Side-chain replacements in an antibody Fv directed at a Marivirga lumbricoides ATPase

A tryptophan on a helix, touched by two heavy-chain loops, marked the site on the target, an ATPase from Marivirga lumbricoides. Other aromatic residues, several acidic side chains and two arginines shared the surface. All structures and binding effects described here came from computation rather than measurement.

Target sequence: MVAIEQINYIKSPSSKIYKTLTTQEGLSNIWTPKLKVKPEIGFVNEFDFDEGYLTKMKVQELRGNKWVLWECIDSDPEWVETKVSFELSENENVTTIVLKHFDWKEMTGFYRWCNYNWAMFLWRLKKYCEK

Starting Fv: VH: QVQLQQSGAELMKPGASVKISCKATGYTYKYYYIEWVKQRPGHGLEWIGEIIPEEGNTHYNEKFKGKATFTADKSSNTAYMQLSSLTSEDSAVYYCARLGSGFFGPKSYWGQGTSVTVSS VL: DIKMTQSPSSMYASLGERVTITCKASQDIDKMLNWFQQKPGKSPKTLIYRTAFLADGVPSRFSGSGSGQDYSLTISSLEYEDMGIYYCLQSLSYPWTFGSGTKLEIK

Here is the predicted structure of the unmutated complex.
């Protein structure tokens, strides 16, 4: 089992970052505008990347302004049963975010592509939250 | 439905420049990549490079640096490739494509191709 | 650059025949190998992405396999509409590189 792990520093309160990562309004601005999202343990978030290409992420854990955990239940075959977590730690005017995408079966070419694209996701999150 | 529509055929003189357009319609996900591909008769397919139209990020095949320049206009949902200092070796069909999506990709889309002919 | 060696360059096959086309990469490409079909006068069409996954709308008679440097495309029972040129593409490393193509004709 392998993990993608990313760190970023965002000049924004953890509450705004948490809201962005857990709501339709937030995620529609940084990922895909066609989605269904609720900050509710057990809810299956759905993200549409055009023409019904869906990624389904079950909300496993939430700790307000600190922690989000999703489990992939349907997507690309390499994503199924993997997990995505966001850990937030605010100090003064800066929030540290650690993103992990873990439980990959192996380090494939697609894993490496996703590693790059998770960094772009965090950059878009940073830009959105620092506005 | 996602579609990529390219500009029409071009007949050019050596030394000129040409700009090929690729208009995307029917999408909602905006962080897709547009790939540019060259096809000369008898030479198969050759990857020129890519752009994310929403953000302007590009990657070029080193072979085409200085020859090809990618731009995009978000207001018209159109990506462009400019070819400079045309020679007969630039005579080809050029495709734009959305090949695999950023994170995900059973869906891909190809433009219809743009024929460029450079006359001597 | 990663060189893609595609075989055969051309072939004739009969309707209903099993057809296999191969691509060999000059180095390990971690299953980032894609297959395209191009019919005369048409744009390429994606058949298979990342070695073995069928693109949407592609018939189940197409399949892909491989790992490391060695990859193949198989048509389990050739149909008339399968005539055309087939290309592989590695998408692990920039620059992305195509195989030289396989022209498939039906006897």
């Amino acid at each position: 089992m392998v993990a993608i792990e990313q760190i970023n520093y965002i000049k924004s309160p953890s509450s705004k970052i948490y809201k962005t990562l857990t709501t339709q309004e937030g995620l529609s601005n940084i990922w895909t505008p066609k989605l269904k999202v609720k900050p509710e343990i057990g809810f299956v978030n759905e993200f549409d990347f055009d023409e019904g290409y869906l990624t389904k992420m079950k909300v496993q854990e939430l700790r307000g302004n600190k922690w989000v955990l999703w489990e992939c239940i349907d997507s690309d075959p390499e994503w199924v049963e993997t997990k995505v977590s966001f850990e937030l730690s605010e100090n003064e005017n800066v929030t540290t975010i650690v993103l992990k995408h873990f439980d990959w079966k192996e380090m494939t070419g697609f894993y490496r592509w996703c590693n790059y694209n998770w960094a772009m996701f965090l950059w878009r999150l940073k830009k959105y939250c620092e506005k | 439905q996602v579609q990529l529509q390219q500009s029409g055929a071009e007949l050019m003189k050596p030394g000129a420049s040409v700009k090929i357009s690729c208009k995307a319609t029917g999408y909602t996900y905006k962080y897709y990549y547009i790939e540019w591909v060259k096809q000369r008769p008898g030479h198969g397919l050759e990857w020129i490079g890519e752009i994310i139209p929403e953000e302007g990020n590009t990657h070029y095949n080193e072979k085409f640096k200085g020859k090809a320049t990618f731009t995009a206009d978000k207001s018209s949902n159109t990506a462009y490739m400019q070819l400079s200092s045309l020679t007969s070796e630039d005579s080809a069909v050029y495709y734009c494509a959305r090949l695999g999506s950023g994170f995900f990709g059973p869906k891909s889309y190809w433009g219809q191709g743009t024929s460029v002919t450079v006359s001597s | 650059d990663i060189k893609m060696t595609q075989s055969p360059s051309s072939m004739y096959a009969s309707l209903g025949e099993r057809v296999t086309i191969t691509c060999k990469a000059s180095q390990d490409i971690d299953k980032m190998l894609n297959w395209f079909q191009q019919k005369p006068g048409k744009s390429p069409k994606t058949l298979i992405y990342r070695t073995a996954f069928l693109a949407d709308g592609v018939p189940s008679r197409f399949s892909g396999s491989g790992s490391g440097q060695d990859y193949s495309l198989t048509i389990s029972s050739l149909e008339y509409e399968d005539m055309g040129i087939y290309y592989c593409l590695q998408s692990l490393s920039y620059p992305w590189t195509f195989g030289s193509g396989t022209k498939l004709e039906i006897k």

Residues were numbered sequentially along each chain, without an antibody numbering scheme. That tryptophan was target Trp113, and the starting Fv served as the first lead.

The heavy Phe103 to Trp variant was predicted to associate about as readily as the starting Fv. In CDR-H3, phenylalanine had rested against target Cys114 and Asn117, whereas the larger indole reached target Trp31, Phe49, Trp79, Asn117 and Trp118. Heavy Ser101 gained a hydrogen bond to target Glu51, but heavy Val2 and Lys107 lost theirs, possibly offsetting the added packing. The replacement was not kept.

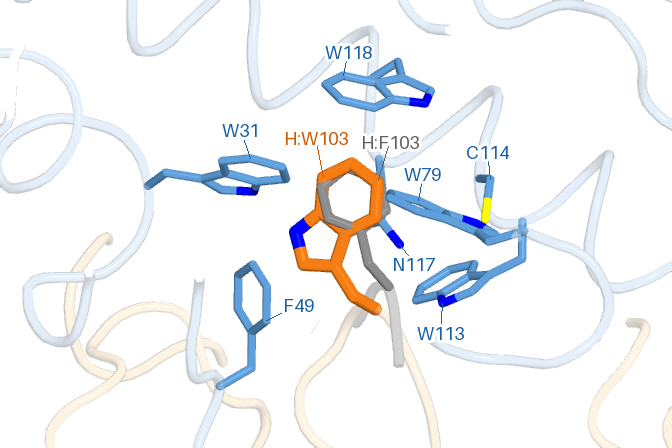
Heavy Phe103 (gray) to Trp (orange), with target residues including Trp31, Phe49, Trp79 and Trp118 in blue. Only one of the repeated predictions is pictured each time, with dashes for its possible hydrogen bonds; the text follows the consensus of the predictions, so the two can differ.

For heavy Tyr29 to Gly, the prediction was unchanged binding, and the lead stood. This CDR-H1 tyrosine had lain against target Trp31, Thr32 and Phe49, with a backbone hydrogen bond to target Asp50. Glycine only grazed target Pro33, and heavy Thr28 lost its bonds to target Asp50. New contacts may have compensated, including those of heavy Lys30 and Tyr31 with target Asn29 and Ile30, respectively.

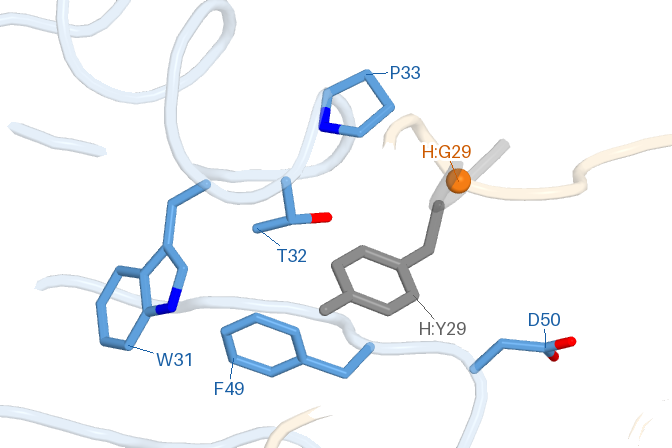
Heavy Tyr29 to Gly, beside target Trp31, Thr32, Pro33, Phe49 and Asp50.

Heavy Tyr33 to Trp was expected to come out ahead, and it became the current lead. Both rings at this CDR-H1 position packed against target Trp113. With no new partner involved, the gain plausibly came from the broader indole covering that tryptophan more fully.

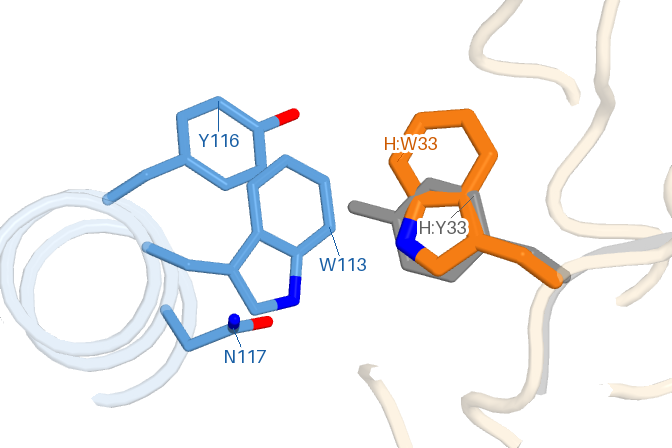
Heavy Tyr33 to Trp, with target Trp113, Tyr116 and Asn117.

The heavy Ser101 to Gly variant was modelled as binding about as well as the current lead and was set aside. The CDR-H3 serine had touched target Phe49 and hydrogen-bonded to its backbone, while glycine merely brushed target Trp113. A new contact between heavy Phe103 and target Tyr53 may have balanced the loss.

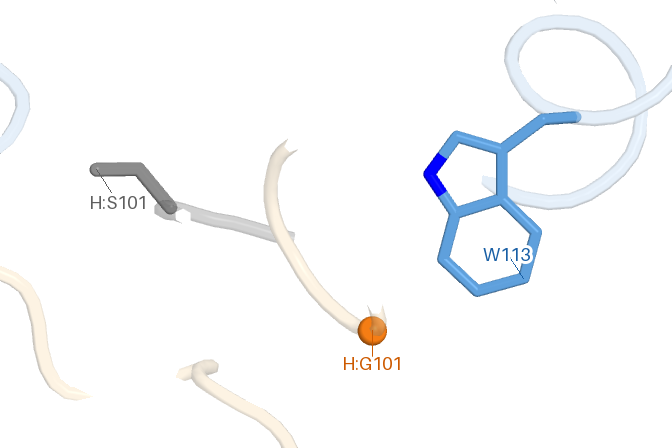
Heavy Ser101 to Gly near target Trp113, with the earlier binder superimposed on the new pose.

For light Asp30 to Thr, computed binding was flat, and the lead stayed. In the current lead, this CDR-L1 aspartate sat against target Thr108 and hydrogen-bonded to the backbone of target Gly109. Threonine scarcely reached that glycine, suggesting that the aspartate's contacts had brought little net benefit.

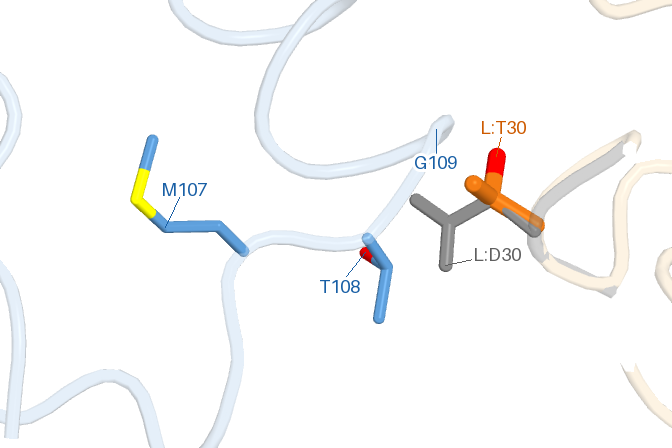
Light Asp30 to Thr, beside target Met107, Thr108 and Gly109.

Light Asp30 to Leu was predicted to outperform the current lead and was carried forward. Leucine packed against target Thr108, Gly109 and Arg112, with a hydrogen bond between its backbone and that of the glycine. A larger nonpolar side chain can lie along an arginine's aliphatic stem without the cost of burying a charge, which may explain its advantage over both aspartate and the shorter threonine.

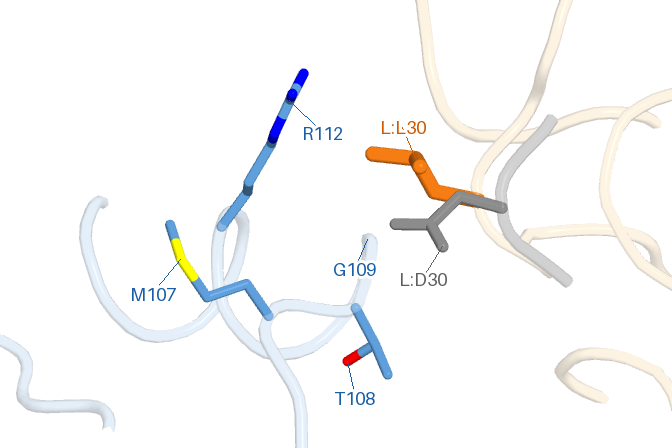
Light Asp30 to Leu, with target Met107, Thr108, Gly109 and Arg112.

The heavy Glu55 to Asp variant was predicted to associate less readily than the current lead and was dropped. Either acid in this CDR-H2 position formed a salt bridge with target Arg124, although aspartate, one methylene shorter, may have done so with poorer geometry. Heavy Ser101 also lost its packing against target Phe49.

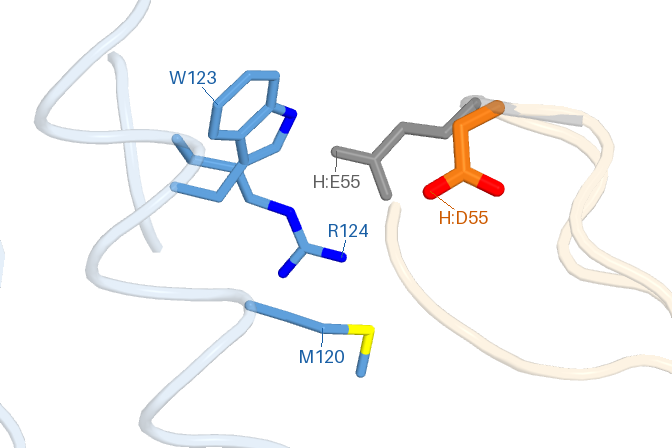
Heavy Glu55 to Asp, near target Met120, Trp123 and Arg124.

For heavy Tyr29 to Arg, predicted binding fell sharply, so tyrosine stayed. Arginine touched target Phe49, hydrogen-bonded to its backbone and paired with target Glu51, but gave up the tyrosine's contacts with target Trp31, Thr32 and Asp50. Heavy Val2 and Thr28 also lost contacts with target Asp50, and heavy Ser101 its bond to target Phe49. Since glycine had been tolerated, the cost probably lay in accommodating a long, charged side chain more than in losing the ring.

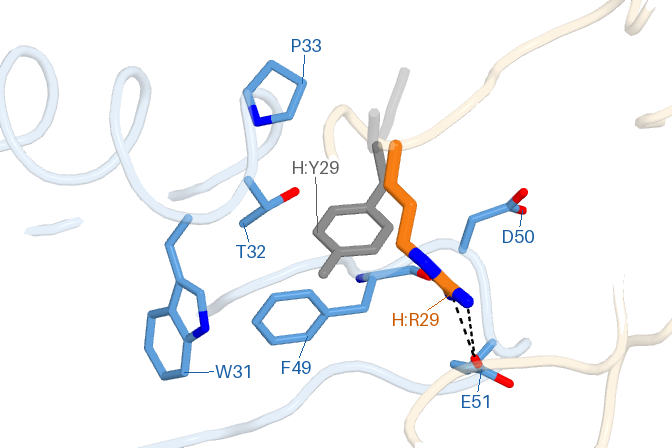
Heavy Tyr29 to Arg, among target Trp31, Thr32, Phe49, Asp50 and Glu51.

Heavy Phe103 to Trp, now made alongside heavy Trp33 and light Leu30, was expected to finish level with the current lead and was not adopted. Phenylalanine in this lead rested on target Phe110, whereas tryptophan met target Trp31, Phe49, Trp79, Cys114, Asn117 and Trp118. Hydrogen bonds from heavy Val2 to target Glu51 and from heavy Ser101 to target Phe49 disappeared, so wider packing again seemed to be traded against polar contacts.

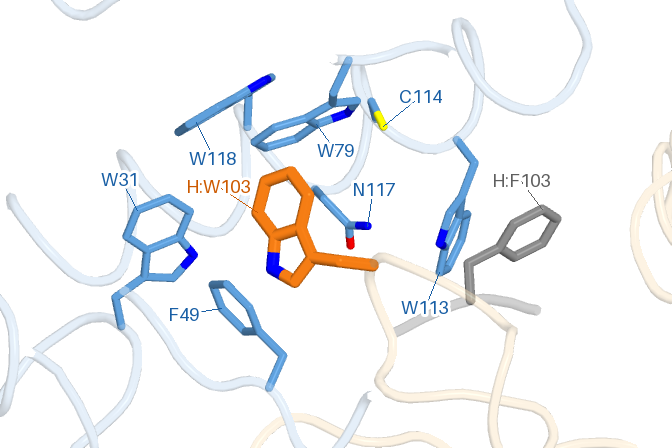
Heavy Phe103 to Trp among target Trp31, Phe49, Trp79 and Trp118, with the earlier binder superimposed on the new pose.

The heavy Pro106 to Met variant was computed to bind less readily than the current lead and was discarded. The CDR-H3 proline had packed against target Tyr53, while methionine only skimmed target Glu51, Tyr53 and Asp76. Heavy Val2 and Ser101 lost hydrogen bonds, although heavy Thr28 and Gly102 gained contacts. Proline's rigid ring probably both fitted the aromatic face and steadied the loop.

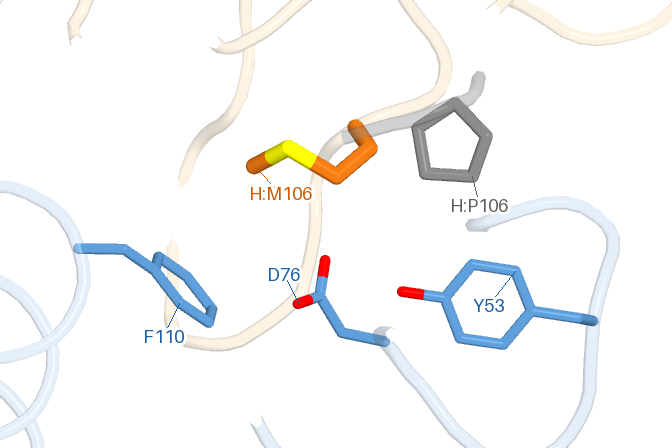
Heavy Pro106 to Met, with target Tyr53, Asp76 and Phe110.

For light Met32 to Asp, the prediction was little change in binding, and methionine was retained. It had contacted target Gly109 and Phe110 from CDR-L1, and aspartate kept only the glycine contact. Packing on the phenylalanine from this position therefore appeared dispensable.

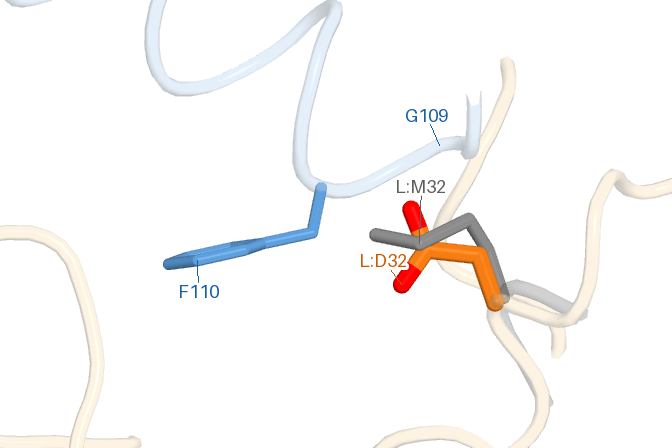
Light Met32 to Asp, beside target Gly109 and Phe110.

Light Arg50 to Tyr was expected to fall far behind the current lead and was rejected. The CDR-L2 arginine had formed salt bridges with target Asp76 and Glu78 while lying against target Phe110. The variant could not be placed reliably, so its contacts were unknown. Removing the positive charge opposite two acids was a likely cause.

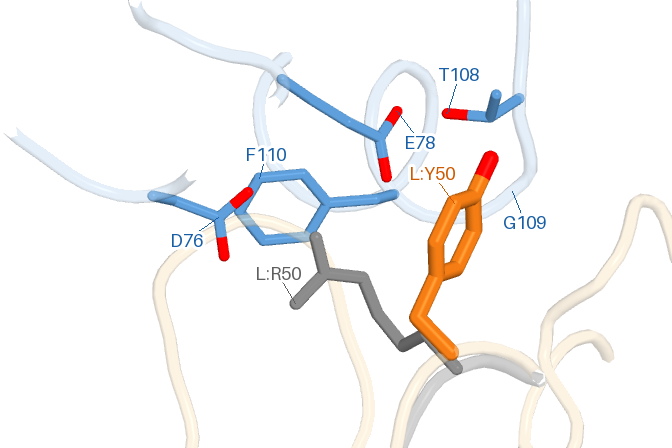
Light Arg50 to Tyr near target Asp76, Glu78 and Phe110, with the variant superimposed on the earlier design's pose.

The heavy Tyr29 to Phe variant was predicted to associate far less readily than the current lead and was not kept. Although only a hydroxyl was removed, phenylalanine held none of the contacts with target Trp31, Thr32, Phe49 and Asp50, and found no stable alternative. Heavy Val2 lost contacts, and the salt bridge to target Arg124 passed from heavy Glu55 to heavy Glu54, suggesting a shifted pose. The contacts did not explain why glycine, tried in the starting Fv, had been tolerated when phenylalanine was not.

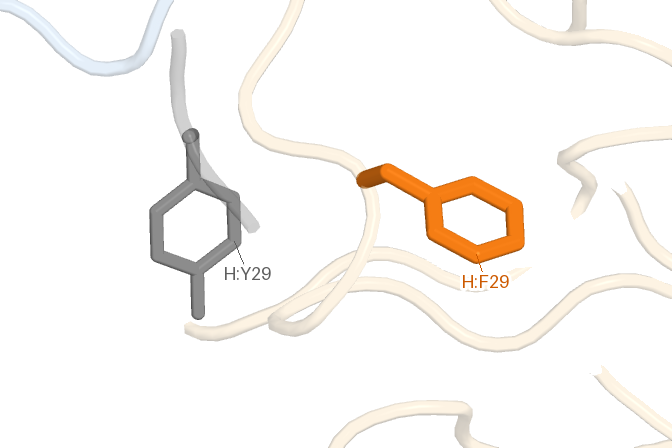
Heavy Tyr29 to Phe, with the earlier binder superimposed on the new pose and no target residue near enough to draw.

For heavy Gly105 to Ala, predicted binding rose, and the variant became the current lead. Neither residue at this CDR-H3 position touched the target consistently, so direct contacts did not account for the gain. Alanine restricts backbone freedom and may have helped hold the loop in its bound shape.

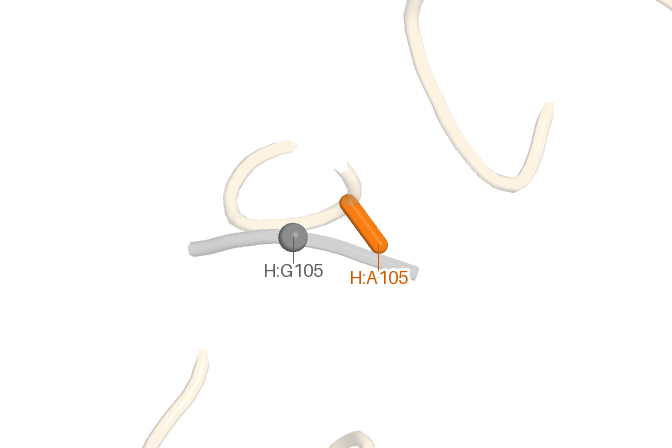
Heavy Gly105 to Ala, with no target residue close enough to be shown.

Heavy Pro106 to Glu was expected to trail the current lead, and proline remained. Glutamate made only glancing contact with target Tyr53. Although contacts appeared elsewhere, heavy Ser101 let go of target Phe49 and heavy Phe103 lost its backbone hydrogen bond to target Trp113. Because neutral methionine had also fared worse, the loss of proline's shape seemed a likelier cause than charge alone.

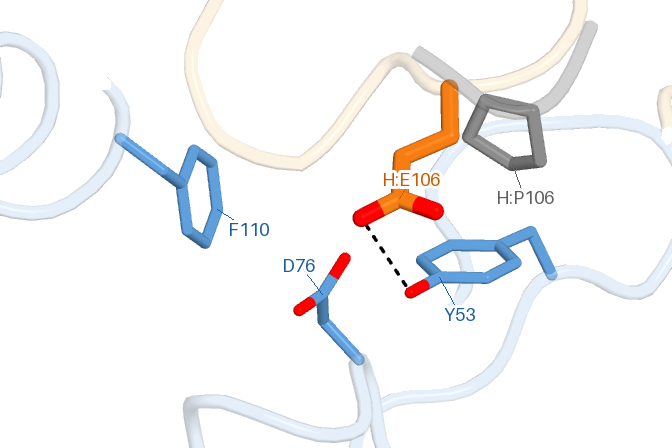
Heavy Pro106 to Glu, beside target Tyr53, Asp76 and Phe110.

The best design overall combined heavy Tyr33 to Trp, light Asp30 to Leu and heavy Gly105 to Ala. It was predicted to bind far better than the starting Fv, and its interface was modelled with confidence.

Final Fv: VH: QVQLQQSGAELMKPGASVKISCKATGYTYKYYWIEWVKQRPGHGLEWIGEIIPEEGNTHYNEKFKGKATFTADKSSNTAYMQLSSLTSEDSAVYYCARLGSGFFAPKSYWGQGTSVTVSS VL: DIKMTQSPSSMYASLGERVTITCKASQDILKMLNWFQQKPGKSPKTLIYRTAFLADGVPSRFSGSGSGQDYSLTISSLEYEDMGIYYCLQSLSYPWTFGSGTKLEIK

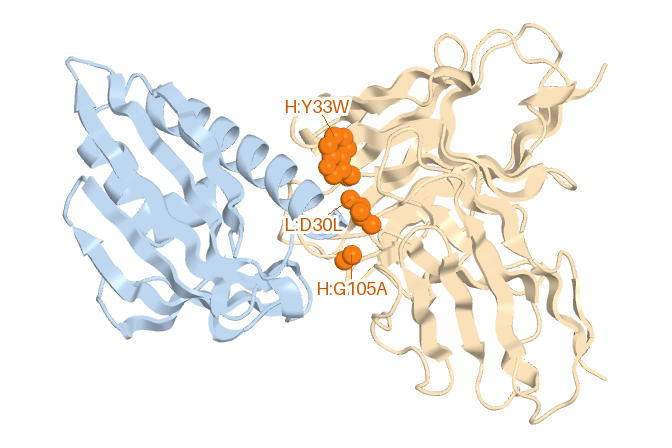
The final complex, with the target in pale blue, the Fv in pale orange and the side chains that differ from the start as orange spheres.

Taken together, the predictions favored an aromatic core supported by matched charges. Heavy Phe103 and Phe104 lay among the target's aromatic residues, including Trp31, Phe49, Trp79, Phe110 and Trp118, and enlarging heavy Phe103 to tryptophan added nothing. Gains came from tryptophan at heavy 33, over target Trp113 and Tyr116, from leucine at light 30, against target Gly109 and Arg112, and from alanine at heavy 105, perhaps through loop stiffness. Among charged residues, the models favored arginine at light 50, facing target Asp76 and Glu78, and glutamate at heavy 55, facing target Arg124. Heavy Thr28, Arg98 and Tyr109 supplied polar partners for target Asp50 and Glu51 but were never varied.

The predictions also favored keeping tyrosine at heavy 29 and proline at heavy 106, whereas heavy 101 and light 32 each tolerated the one replacement tried. They weighed most heavily against arginine or phenylalanine at heavy 29 and tyrosine at light 50, and also against shortening heavy Glu55 or exchanging heavy Pro106 for a flexible side chain.